The starting design is a 63-residue minibinder that sits against an NADP(+)-dependent hydrogen dehydrogenase from Erysipelotrichaceae, or possibly one domain of it. All structures and binding outcomes here come from computation, and none has been measured.

Target: MRDGESDYRVIVGMATCGIAAGARPVLNALVNEAAQGGYSCIIAQTGCIGMCTLEPIVEVFDKDGAKTTYVLVTAEKAIEIMREHVANGKIVEKYTIGTVKKQGDIKWKDYMH

Starting design: PMSLTEFINRMFEYAADAEYPEARLDKKGSAIFLWRDKNYGKWHAMLYDPEKKTPRPEPPHRV

Modelled complex:
Amino acid sequence: MRDGESDYRVIVGMATCGIAAGARPVLNALVNEAAQGGYSCIIAQTGCIGMCTLEPIVEVFDKDGAKTTYVLVTAEKAIEIMREHVANGKIVEKYTIGTVKKQGDIKWKDYMH
Amino acid sequence: PMSLTEFINRMFEYAADAEYPEARLDKKGSAIFLWRDKNYGKWHAMLYDPEKKTPRPEPPHRV
């Protein structure tokens, strides 16, 4: 669709464990960067994503609908994600769940359905 | 007057317990904030007018 469908969507997990892990500063940083930079995008909050040990979680859907999942996101990383991925189309690979999982810190067998 | 950033941050705080809260920003500084009421599943919207720098509720005109 020609309206809104082509915009990036940025989704923050804000379940109870996400809030305790600092998801609100992450959400605030995403909003600040989008507003300051004049981005045309959608920022949304969702409930439980089912991966509390990886929170704060940020999911970015590009204009083609491709999903990239970032985990253990901080406010500073959120700004970088907005600038690199949302503004410039360049995935920040080092913060993605695939990269973090490769480091052996996370046991994820079921989330990536 | 309220900035776009302040509007969206306050709306996310207000709707922290709502279902599916979402801000849609455009390049003109306008925004629409949407959320779903937990009790009856009704959708609500709040608009941000960048010229007046004020929020206003969107009337529920679904038809």

The binder's first strand pairs with a target strand, making backbone hydrogen bonds from P21, A23 and L25 to the target's Q45, I43 and C41. Its first helix lays L4, T5, I8 and F12 against a target helix. Each mutant is made from the incumbent, the best design so far, and compared with it. Substitutions always refer to the binder.

What does E13P/A15G/P21G do? Helix residues E13 and A15 graze the target's R24 and Q45, while P21 pairs with Q45 and rests against it.

Prediction: This mutant is expected to be a much weaker binder, with no reliable placement on the target. Proline and glycine both tend to destabilize helices, and glycine loosens strands, so any of the three could be responsible.

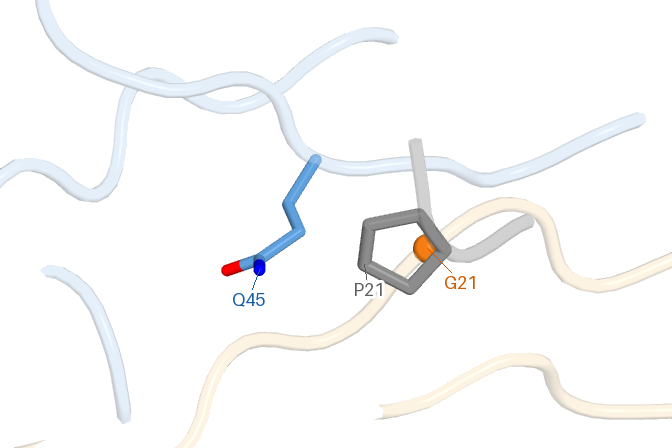
P21G beside the target's Q45, with the old side chain gray, the new one orange and target residues blue. Dashes in these pictures mark polar contacts in a single prediction; the text follows the consensus of the predictions, so the two can differ.

What about R24M, at a strand residue lying against the target's I42?

Prediction: A much weaker binder is expected, and no dependable pose emerges. Methionine could plausibly cover isoleucine too, so that contact does not explain the loss.

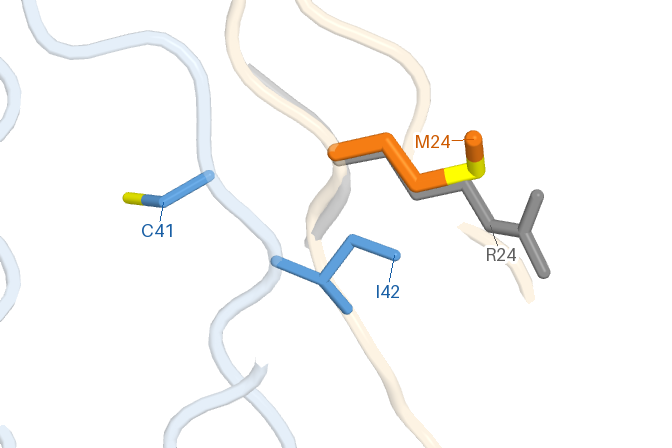
R24M near the target's C41 and I42.

How does K27D fare, reversing the charge of a loop residue that leans on the target's S40?

Prediction: It is expected to bind about as well as the incumbent and is not kept. D27 only brushes the target's G38, Y39 and S40, while the binder's E22 gains a salt bridge to the target's R9. Lysine seems dispensable here.

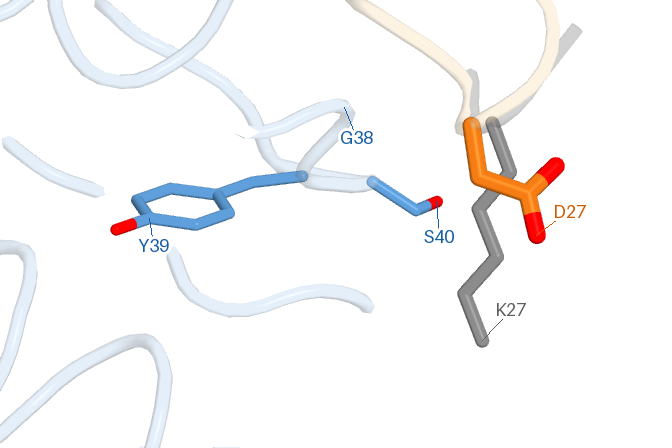
K27D beside the target's G38, Y39 and S40.

What happens with L4V/F12I/R24I? L4 touches the target's A35 and R24 its I42, while F12 nestles among its L27, V31, I43, A44 and Q45.

Prediction: The mutant is expected to be a far weaker binder. V4 and I24 keep their partners, but I12 trades the whole pocket for the target's N28, and the binder's T5 leaves the target's N32. Losing the aromatic ring is a likely cause, though it is not tested alone.

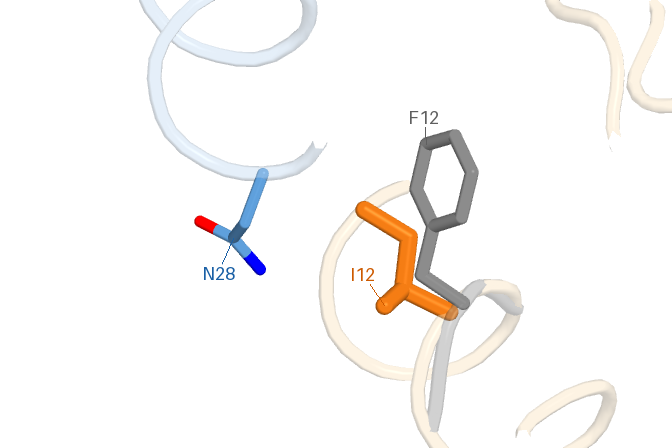
F12I and the target's N28, with the old binder overlaid on the new pose.

What comes of P21A, where the proline pairs with and rests against the target's Q45?

Prediction: This is expected to be a stronger binder, and it becomes the incumbent. A21 keeps both contacts. The binder's Y20 now hydrogen-bonds to the target's R9 and lies on its A44, and the E22 salt bridge forms, although F12 loses the target's I43. Alanine may let the strand settle by removing proline's ring without adding glycine's flexibility.

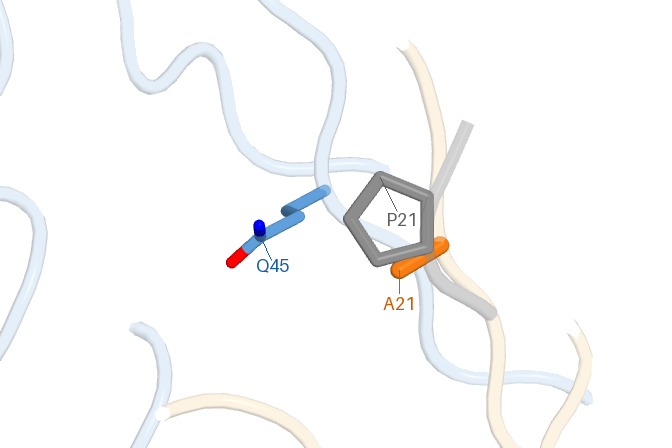
P21A beside the target's Q45.

Does A16K matter, in a loop that skims the target's R24 and Q45?

Prediction: Binding is expected to be essentially unchanged, so A16 stays. Lysine skims the same residues and probably points mostly into solvent.

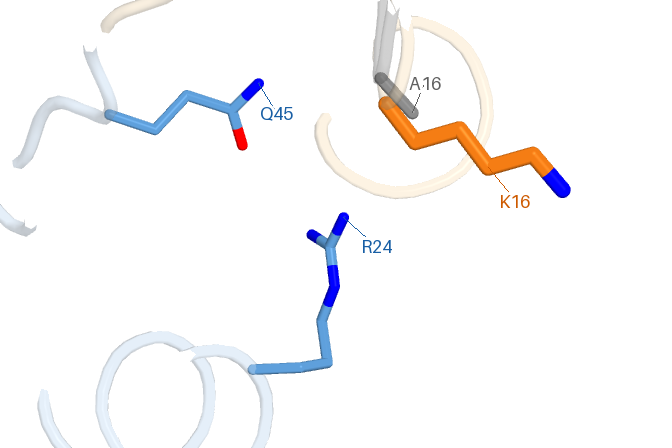
A16K near the target's R24 and Q45.

What about E58I, at a loop position with no lasting contact with the target?

Prediction: A stronger binder is expected, and E58I joins P21A in the incumbent. Isoleucine makes no lasting contact either, so the interface offers no explanation.

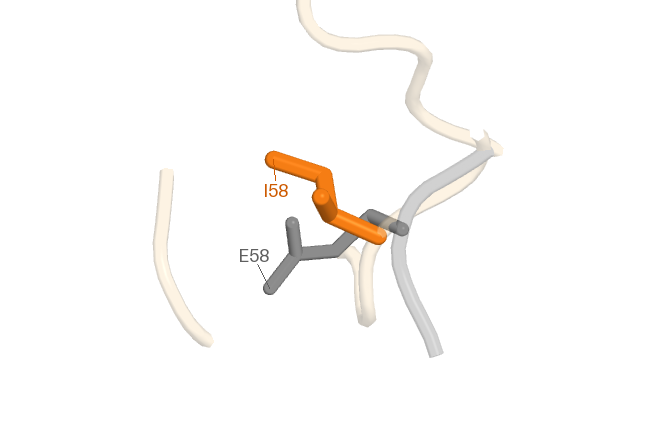
E58I, with no target residue close enough to draw.

How does A23E fare, in mid-strand, where the binder's backbone bonds to the target's I43?

Prediction: It is expected to be a much weaker binder and has no trustworthy pose. The alanine probably faces a tight, nonpolar space, where glutamate would crowd the strand pairing and bury a charge.

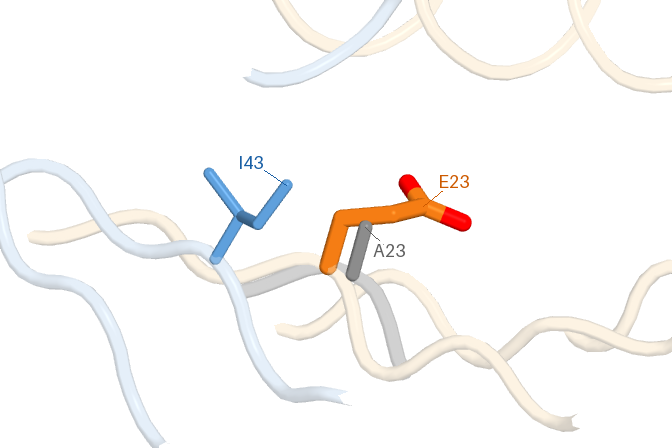
A23E beside the target's I43.

What does L4W/I8L/F12S do to the helix? L4 touches the target's A35, I8 its V31, and F12 its L27, V31, A44 and Q45.

Prediction: This mutant is expected to be a weaker binder. W4 covers the target's V31 and A35, and both W4 and L8 reach its N32. S12 hydrogen-bonds to the target's R24 but leaves the pocket, and the binder's Y20 loses its bond to the target's R9. The added contacts probably cannot replace the phenylalanine.

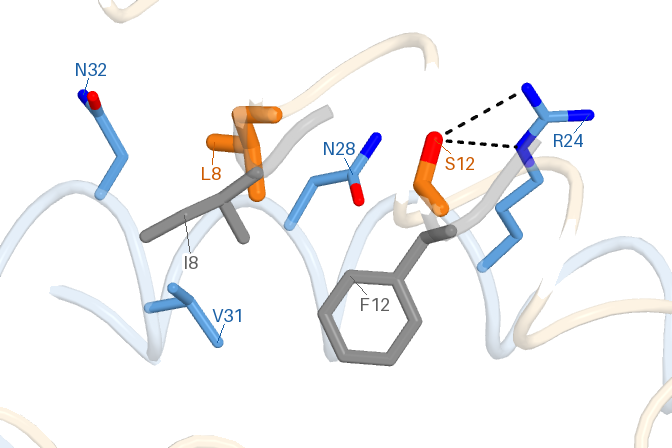
F12S and I8L near the target's R24, N28, V31 and N32, with the old binder overlaid on the new pose.

What happens with E22Y? The glutamate forms a salt bridge with the target's R9 and lies across its I42 and A44.

Prediction: A far weaker binder is expected. Tyrosine still covers I42 and A44 but cannot form the salt bridge, and the binder's Y20 loses both R9 and A44. The new ring may displace its neighbor.

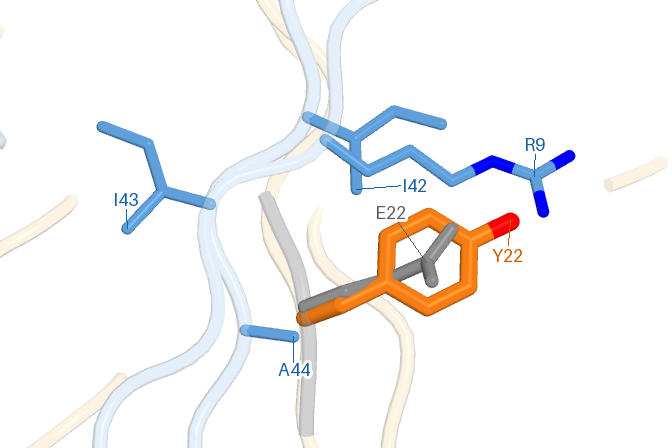
E22Y among the target's R9, I42, I43 and A44.

What about A23K, another charge at the position paired with the target's I43?

Prediction: This too is expected to be a much weaker binder, without a credible pose. Since both charges fare badly, the problem is probably bulk or charge burial, whatever the sign.

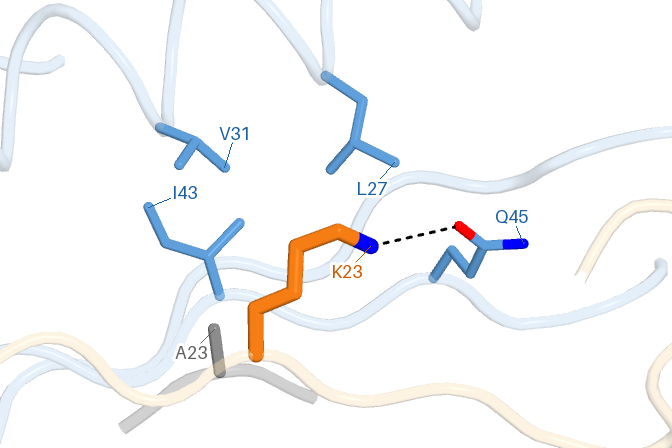
A23K among the target's L27, V31, I43 and Q45.

What comes of I8L/P50A/P59N? I8 rests on the target's V31, and neither loop proline has a persistent target contact.

Prediction: The mutant is expected to be a stronger binder, and all three substitutions enter the incumbent. L8 stays on V31, while A50 and N59 make no persistent contact. The binder's A16 gains a backbone hydrogen bond to the target's Q45, and Y20 reaches its T46. The fit may shift subtly, but no single substitution can take the credit.

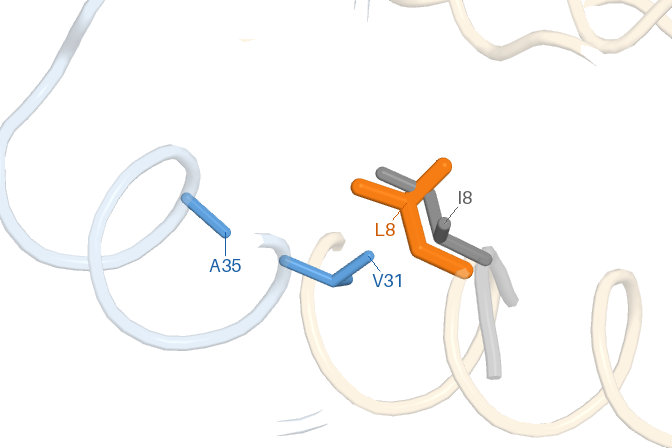
I8L beside the target's V31 and A35.

How does Y20W fare? The tyrosine hydrogen-bonds to the target's R9 and covers its A44 and T46.

Prediction: It is expected to be a comparable binder, and Y20 stays. Tryptophan keeps A44 and T46 and adds the target's I11, perhaps offsetting the loss of both the hydrogen bond and E22's salt bridge to R9.

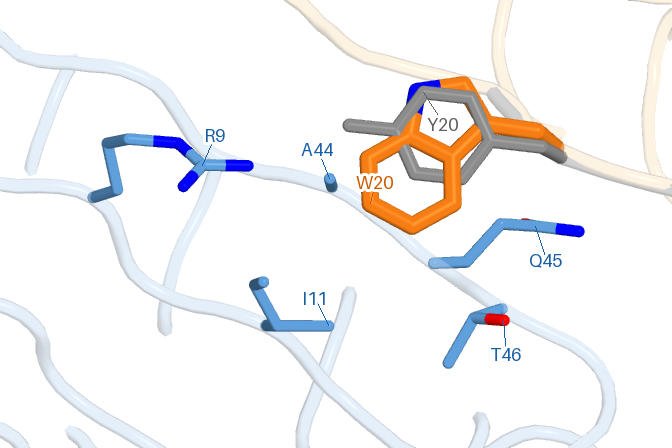
Y20W among the target's R9, I11, A44, Q45 and T46.

What does E22D do, shortening the acid that meets the target's R9, I42 and A44?

Prediction: A weaker binder is expected. Aspartate keeps I42 and A44 but seems too short to bridge to R9. The binder's A16 and Y20 also lose the target's Q45 and T46, respectively, so the cost may extend beyond the salt bridge.

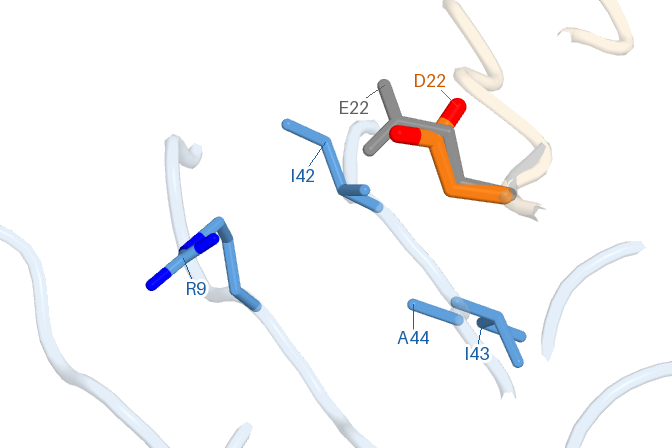
E22D among the target's R9, I42, I43 and A44.

What about L4I/E19V/A21I? L4 touches the target's A35, E19 grazes its T46 and G47, and A21 pairs with its Q45.

Prediction: This mutant is expected to be a much weaker binder. I4 keeps A35, V19 brushes Q45, and I21 stays paired while reaching the target's L27. The binder's F12 loses the target's I43 and Q45, and A16 loses its hydrogen bond, suggesting that I21 may crowd the pocket.

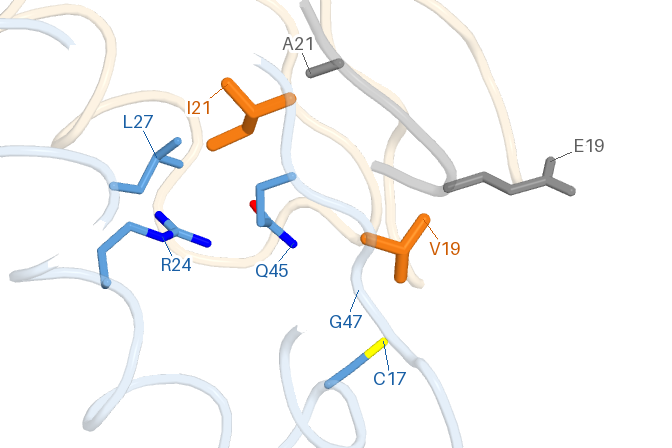
A21I and E19V near the target's C17, R24, L27, Q45 and G47.

What happens with A15R/E19Q/L25E? A15 makes a backbone hydrogen bond to the target's Q45, E19 skims its T46 and G47, and L25 rests on its A34 and pairs with its C41.

Prediction: A far weaker binder is expected. R15 and Q19 preserve the old contacts, but E25 gives up A34 and C41 for the target's A35, which the binder's L4 loses. A charge on this nonpolar patch may unzip the strand's end, though L25E is not tested alone.

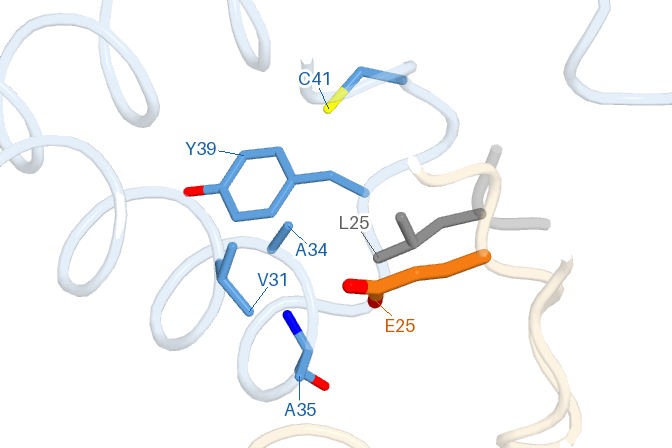
L25E among the target's V31, A34, A35, Y39 and C41.

How does L4F/A21I/K27E fare? These positions touch the target's A35, Q45 and S40, respectively.

Prediction: It is expected to be a weaker binder. F4 adds the target's V31, I21 presses on its R24 and L27, and E27 swaps S40 for a hydrogen bond to its M1 backbone. The binder's F12 loses the target's V31 and I43, and N9 loses a hydrogen bond to its N32. Both mutants carrying I21 disturb F12, which suggests crowding without proving it.

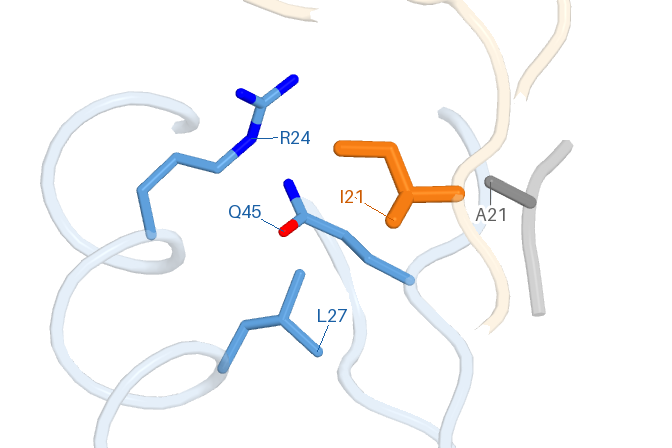
A21I beside the target's R24, L27 and Q45.

The best design overall carries I8L/P21A/P50A/E58I/P59N. It has a confidently modelled interface and is expected to be a much stronger binder than the starting design.

Final design: PMSLTEFLNRMFEYAADAEYAEARLDKKGSAIFLWRDKNYGKWHAMLYDAEKKTPRPINPHRV

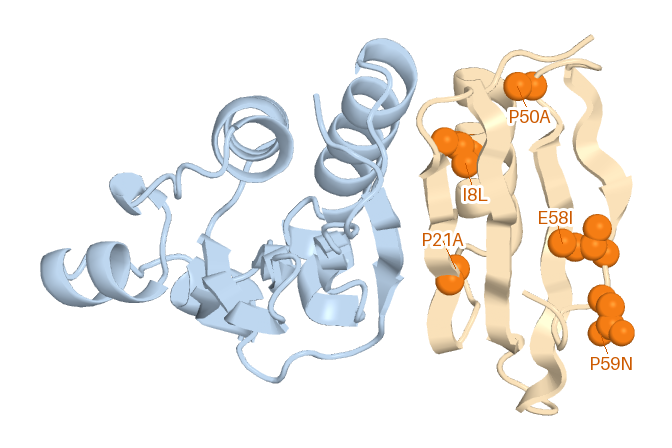
The final complex, with the target pale blue, the binder pale orange and side chains that differ from the start as orange spheres.

For this target, the predictions favor a binder strand paired with the target's C41, I43 and Q45, with small alanines at binder positions 21 and 23 and leucine at 25. On the strand's other face, they favor an aromatic residue at 20, glutamate at 22 reaching the target's R9, and arginine at 24 over its I42.

From the helix, the preferred designs place F12 among the target's L27, V31, I43 and Q45, with leucines at 4 and 8 on its A35 and V31, and N9 bonded to its N32. Binder positions 16 and 27 appear more forgiving, and loops away from the interface can matter for reasons the contacts do not reveal.

The clearest things to avoid are long charged side chains at 23, tyrosine or aspartate at 22, and methionine at 24. Evidence from combined substitutions also argues against shrinking F12, enlarging A21, putting a charge at 25 or adding helix breakers to the first helix.